Reshaping a minibinder against a bacterial transcriptional repressor

The surface this binder covers belongs to a transcriptional repressor from the Terrabacteria group, or possibly to one domain of it. On one side, a target helix presents positively charged arginines. Nearby, a second helix ends in a short loop, and another loop displays histidine, arginine, proline and phenylalanine in a row. A helical minibinder of 93 residues lies across these features.

The target: MTSRNTVQRTIIAGALRELANHPTADEVYEAVHEEHPTIGRATVYRTLGRLADEGAIGRVRINNGADRFDHRPFAHYHVRCVRCGRVDDVMIPLLSSEVDEAAARASGYQIDGHSLQFDGVCPACQASEARSA

The starting binder: SRRRRLRRRFVETASQMLYLYYMYFGDDEDMADFLDSRVDNVADGDYAALYDNMKRLLEHFRSRASGPRGEEIARQMEAALERLEALLRELRQ

All structures here are computed, and every change in binding is a model's prediction about the interface rather than a measurement. Each mutant is built from, and compared with, the best design so far, called the parent. Swaps are always in the binder.

1. Binder Tyr19, in the first helix, rests on the target's Phe74, and binder Asp27, in the following loop, forms a salt bridge with the target's Arg72. Might Y19G+D27E be expected to bind more poorly? No, it should bind better, and it becomes the parent. Gly19 hardly reaches Phe74, while Glu27 keeps the bridge and also lies against the target's His71, hydrogen bonding to it. The longer acid's reach may help, but the swaps come together, so neither can claim the gain.

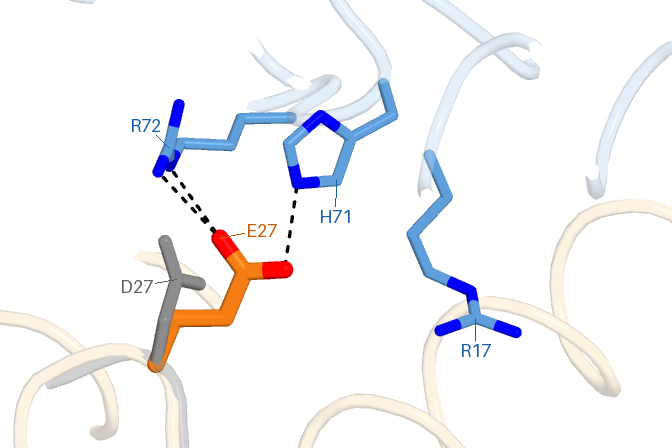
D27E beside target Arg17, His71 and Arg72, with the old side chain gray, the new one orange and the target's residues blue. Dashes in these pictures mark polar contacts in a single prediction; the text goes by what most predictions agree on, which may be fewer bonds.

2. In the binder's second helix, Ala43 leans on the target's Arg9 and Asp44 pairs with its charge. Can you tell whether A43E+D44E damages the interface? Yes, predicted binding suffers badly. The binder shifts: Glu43 only grazes the target's Glu54, and Glu44 bridges to the target's Arg50 while sitting close to the like charge of Glu54. Binder Glu27 loses His71. Perhaps a glutamate cannot fit where alanine meets Arg9, though either swap could contribute.

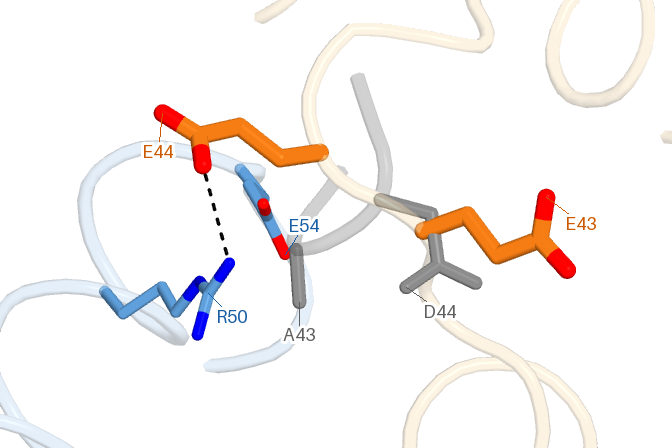
A43E+D44E with target Arg50 and Glu54, the old binder laid onto the new pose.

3. Binder Ser15 sits against the target's Pro73 and Phe74, and binder Tyr22 against Phe74 and Met91. Judge S15Q+Y22K: does predicted binding drop? Yes, steeply. The model cannot place this mutant reliably, so there are no new contacts to read. Glutamine may crowd a tight spot, and lysine may suit a greasy patch poorly; the pair does not separate these possibilities.

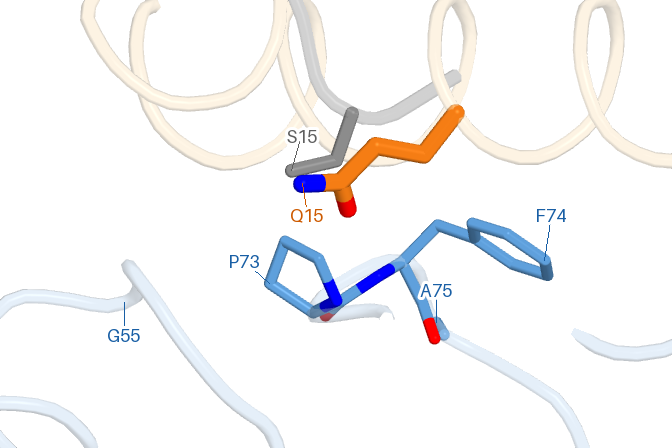
S15Q near target Gly55, Pro73, Phe74 and Ala75.

4. Binder Asp36 and Asp44 form salt bridges with the target's Arg17 and Arg9, respectively. Does binding survive D36G+D44I intact? No, it is predicted to weaken greatly. Gly36 scarcely meets Arg17, and Ile44 rests on the target's Thr6. Binder Asp40 also loses Arg9, while Val39 and Val42 come away from the target's Leu51 and Glu54. Lost charge pairing could matter, as could a helix loosened by glycine, but the cause is unresolved.

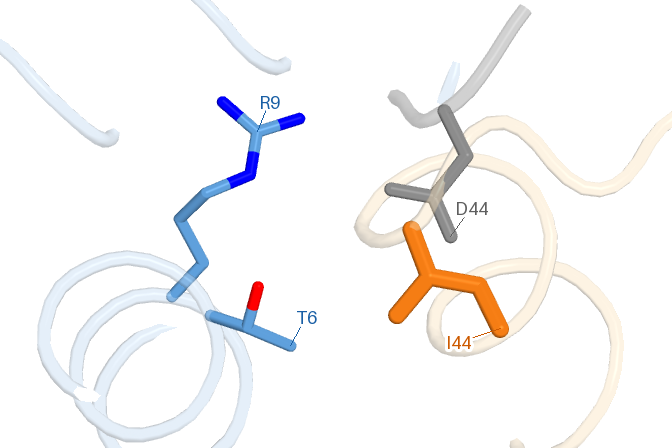
D44I with target Thr6 and Arg9.

5. Binder Glu27 engages the target's His71 and Arg72. Suppose you are deciding whether to order E27A: should it bind better or worse than the parent? Much worse, by the prediction. No trustworthy arrangement of the complex emerges. Alanine can supply neither the hydrogen bond nor the salt bridge, which may matter in this parent, although an effect on the loop's shape is also possible.

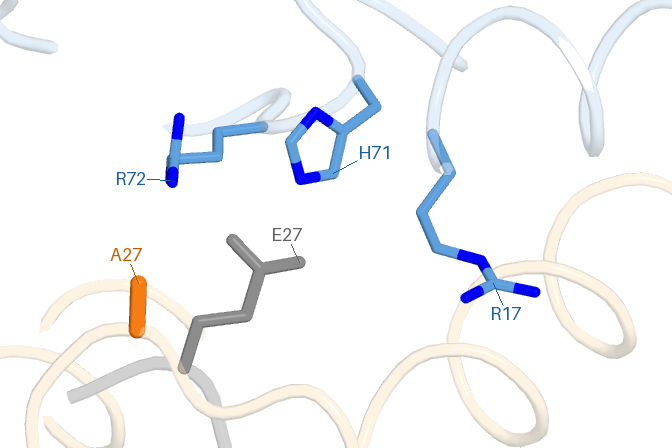
E27A laid onto the earlier design's pose, with target Arg17, His71 and Arg72.

6. Besides Glu27 with its hold on His71 and Arg72, the binder has Val42 nestled against the target's Glu54 and Ala56. Weaker or stronger: the binder with E27Q+V42L? Far weaker, the model predicts, again with no dependable placement. Glutamine keeps the length of glutamate but drops the charge, and leucine asks for more room than valine. Either could be responsible.

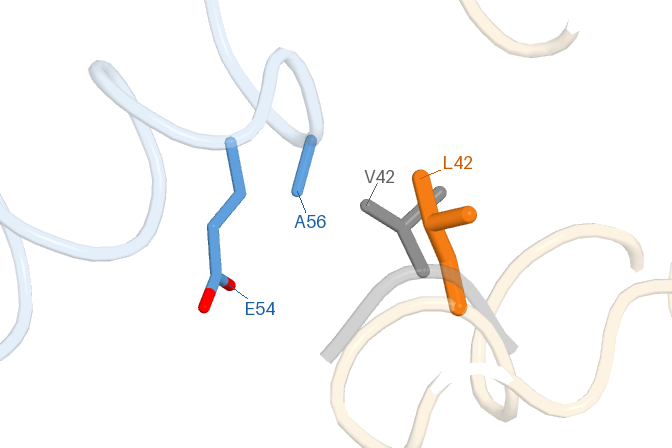
V42L laid onto the earlier design's pose, with target Glu54 and Ala56.

7. Binder Asp36 pairs with the target's Arg17, and binder Asp40 with Arg9. Might D36E+D40R be expected to bind more poorly? No, binding should be similar, and the parent stays. Glu36 just brushes Arg17, and Arg40 the target's Thr10. Binder Asp44 trades Arg9 for a hydrogen bond to Thr6, Val39 moves from the target's Leu51 to Ala13, and Val42 leaves Glu54. These salt bridges thus appear dispensable, so their loss alone is unlikely to explain mutant 4.

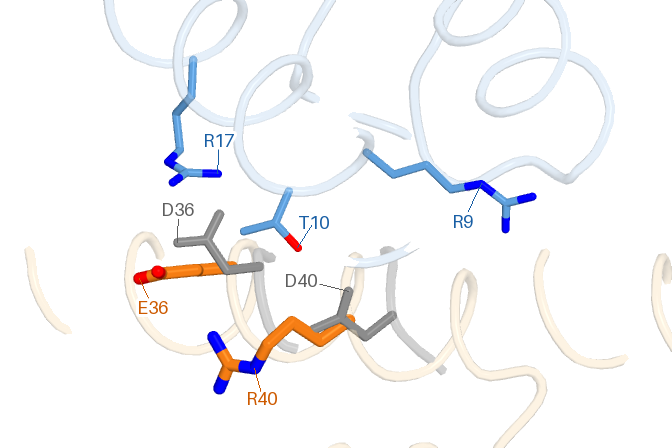
D36E+D40R with target Arg9, Thr10 and Arg17.

8. The ring of binder Tyr22 spans the target's Phe74 and Met91. Would you say Y22V damages the interface? Yes, binding likely suffers. Val22 still meets Phe74 but no longer Met91. Binder Leu18 now rests on Phe74, and Glu27 leans on Arg72 instead of His71. Valine is hydrophobic, but probably too short to cover the patch that tyrosine covers.

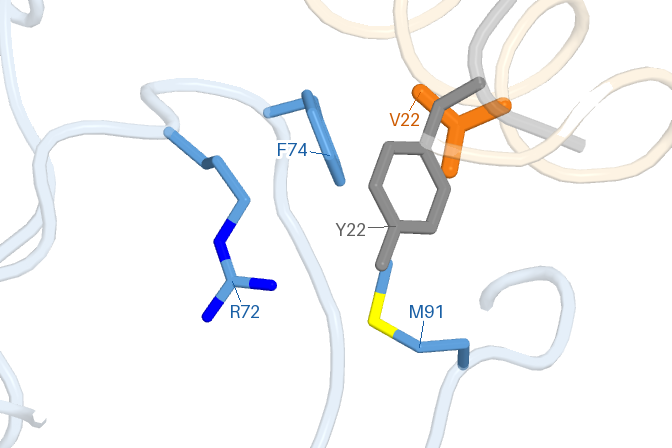
Y22V with target Arg72, Phe74 and Met91.

9. Binder Lys55, in the third helix, has no lasting contact with the target. Judge K55R: does predicted binding drop? No, it holds steady, and the swap is not kept. Arg55 makes no lasting contact either. Exchanging one long, positive side chain for another away from the interface presumably changes little.

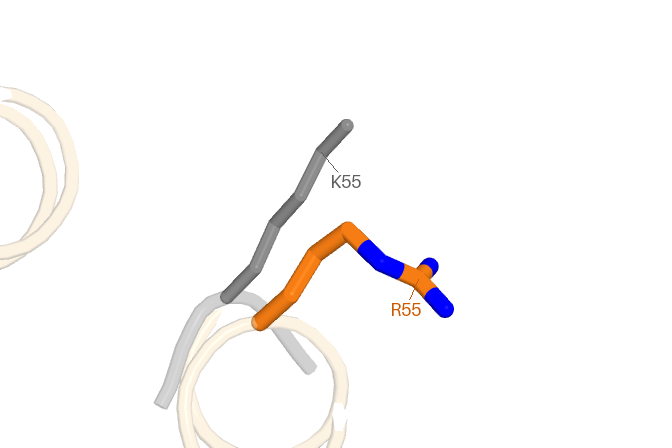
K55R, with no target residue close enough to be drawn.

10. Binder Leu18, in the first helix, only skims the target's Pro73 and Phe74. Does binding survive L18V intact? No, it is predicted to weaken sharply, and the model finds no convincing way to seat the binder. Such faint contacts do not explain so large a loss. Valine is shorter, branches close to the backbone and favors helices less, so it may disturb the binder's own structure.

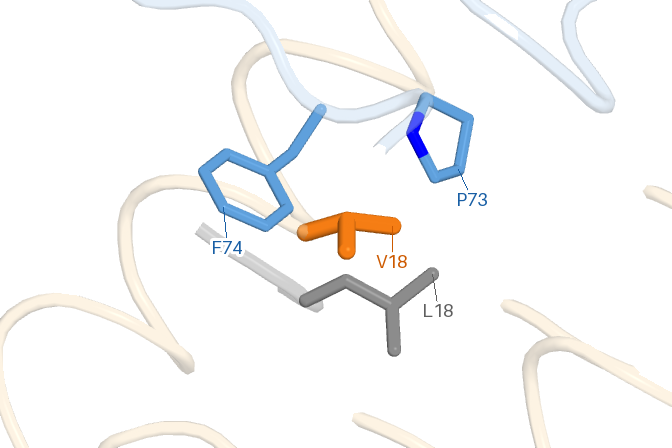
L18V with target Pro73 and Phe74.

11. Binder Tyr21 lies in the first helix without any consistent target contact. If you were ordering Y21R, would you expect it to bind better or worse than the parent? Better: predicted binding improves, and this mutant becomes the parent. Arg21 has no consistent target contact either, so the contacts offer no explanation. An indirect effect on the binder's fold or charge is conceivable.

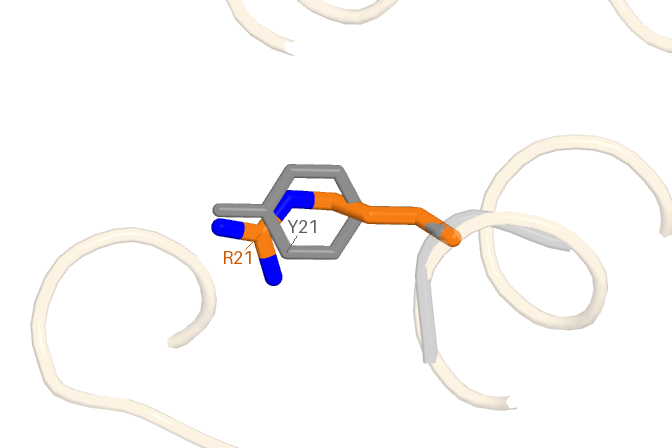
Y21R, with no target residue near enough to be shown.

12. Binder Ser15 touches the target's Pro73 and Phe74, while binder Leu35, in the second helix, rests on Pro73. Weaker or stronger: S15K+L35I? Much weaker in the prediction. Lys15 lies against Phe74 and the target's Ala75, with a hydrogen bond between its backbone and that of Ala75, and Ile35 keeps Pro73. But binder Glu27 loses His71, and binder Ala32 loses Arg17. Accommodating lysine may pull the interface out of register, though isoleucine cannot be cleared.

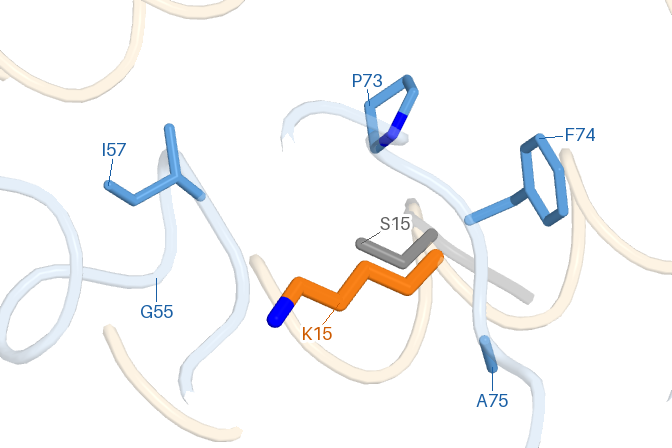
S15K with target Gly55, Ile57, Pro73, Phe74 and Ala75, the old binder laid onto the new pose.

13. Now take binder Ser15 alone, still tucked against the target's Pro73 and Phe74. Might S15L be expected to bind more poorly? Yes, far poorer binding is expected, and the binder's position becomes uncertain. Leucine ought to suit those nonpolar rings chemically, so size is the likelier problem. That reading also fits the mutants carrying glutamine or lysine here.

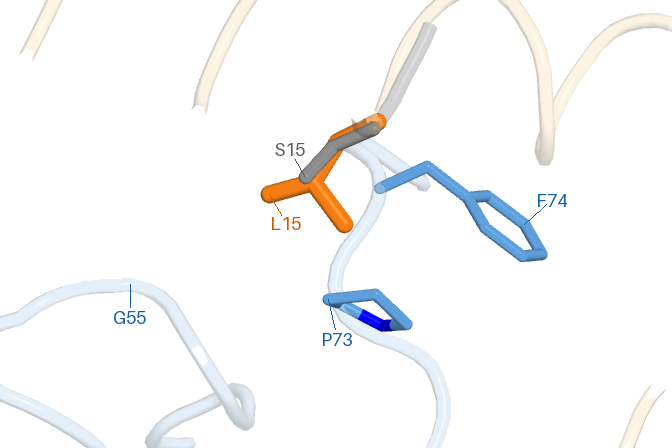
S15L laid onto the earlier design's pose, with target Gly55, Pro73 and Phe74.

14. Binder Arg38, in the second helix, hydrogen bonds to the backbone of the target's Gly55 and Ala56 and lies against Pro73. Can you tell whether R38F damages the interface? No damage is predicted; it likely benefits binding, and it becomes the parent. Phe38 gives up the hydrogen bonds and settles against Ala56 and Pro73, while binder Asp36 fits less snugly on Arg17. An aromatic ring probably suits this nonpolar spot better than a charged group that is costly to strip of water.

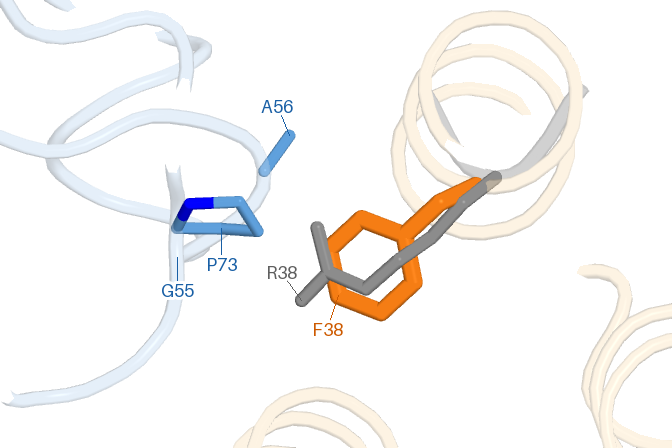
R38F with target Gly55, Ala56 and Pro73.

15. Binder Val11, early in the first helix, sits on the target's Gly55. Judge V11R: does predicted binding drop? No, it stays about level, and the parent is retained. Arg11 lies along the target's Glu54 and hydrogen bonds to its backbone. One modest contact seems to replace another, with no net gain.

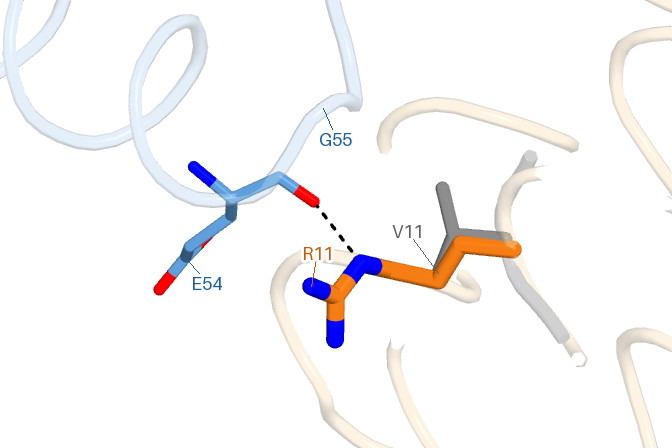
V11R with target Glu54 and Gly55.

16. In the present parent, binder Glu27 still holds the target's His71 and Arg72. Does binding survive E27G intact? Yes, it is predicted to be about the same, and the swap is not kept. Gly27 is almost out of reach of Arg72, but binder Asp28 takes over the hydrogen bond to His71, while binder Met23 and Leu18 meet the target's Pro93 and Pro73. Glycine may let the loop rearrange as alanine could not. Alternatively, Y21R and R38F, acquired since that mutant, may make the acid less necessary.

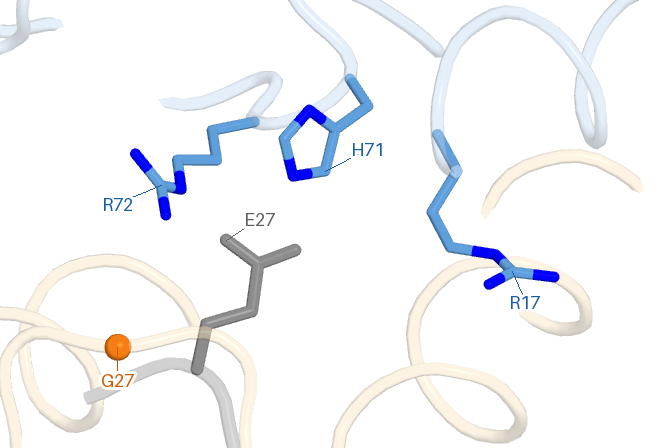
E27G with target Arg17, His71 and Arg72.

17. Binder Asp44 forms a salt bridge with the target's Arg9. Would an order for D44E bring you a better or a worse binder than the parent? Neither; predicted binding is about the same, so the parent stands. Glu44 keeps the bridge, apparently with room for its extra length. This turns suspicion toward A43E in mutant 2, although that parent was different.

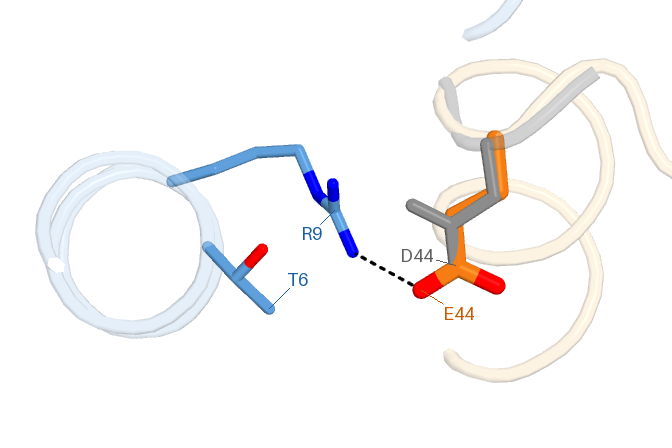
D44E with target Thr6 and Arg9.

18. Binder Leu18 makes only glancing contact with the target's Pro73 and Phe74. Weaker or stronger: the binder with L18F? Neither, according to the model, and the parent is unchanged. Phe18 rests on Phe74, while binder Tyr22 loses its contact with Arg72, so gain and loss may cancel. Together with the valine result, this suggests that the position needs a fairly large hydrophobic side chain.

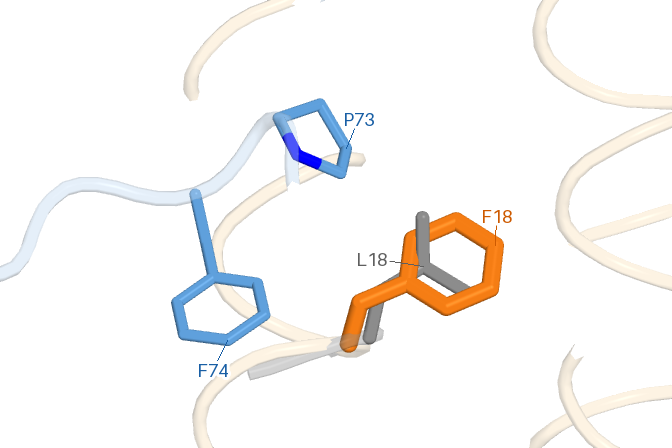
L18F with target Pro73 and Phe74.

19. Return to binder Asp44 and its charge pairing with the target's Arg9. Might D44N be expected to bind more poorly? No, binding should be similar, and the parent remains. Asn44 hydrogen bonds to Arg9 in place of the salt bridge. A polar partner seems sufficient here, even without a charge.

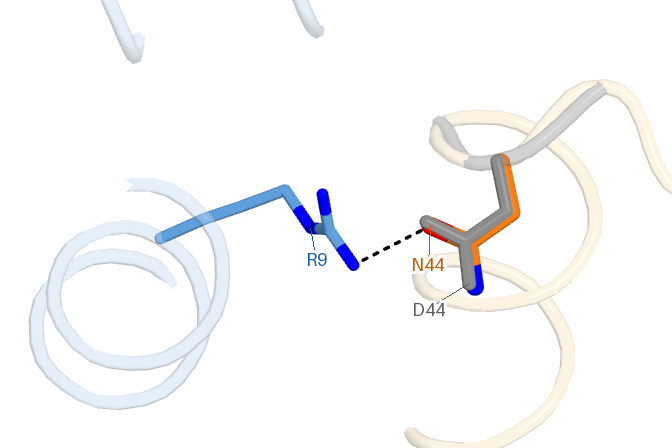
D44N with target Arg9.

The best design overall is mutant 14, carrying Y19G+D27E+Y21R+R38F. Its modelled interface is confident, and it is predicted to bind far better than the starting binder.

Its sequence: SRRRRLRRRFVETASQMLGLRYMYFGEDEDMADFLDSFVDNVADGDYAALYDNMKRLLEHFRSRASGPRGEEIARQMEAALERLEALLRELRQ

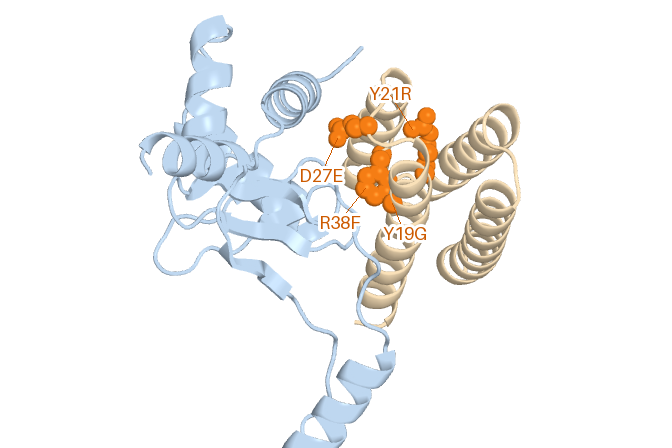
The whole final complex, with the target pale blue, the binder pale orange and the side chains that differ from the start as orange spheres.

What does this target want? The predictions favor a close, largely nonpolar fit around its Pro73 and Phe74. On the binder, that means a small residue at 15, leucine or phenylalanine at 18, tyrosine at 22 reaching the target's Met91, and phenylalanine at 38 against its Ala56 and Pro73. Binder Leu35, Val39, Val42 and Ala43 extend the packing, though none is tested alone. Glutamate at 27 serves the target's His71 and Arg72, with glycine a workable alternative in the final design. Arginine at 21 is favored for reasons the contacts do not show.

Facing the target's Arg9 and Arg17, the predictions are more permissive: binder position 44 accepts aspartate, glutamate or asparagine, and the salt bridges from 36 and 40 can be given up. They argue against bulk at 15, valine at 18 or 22, and alanine at 27, and, less certainly, against glutamate at 43.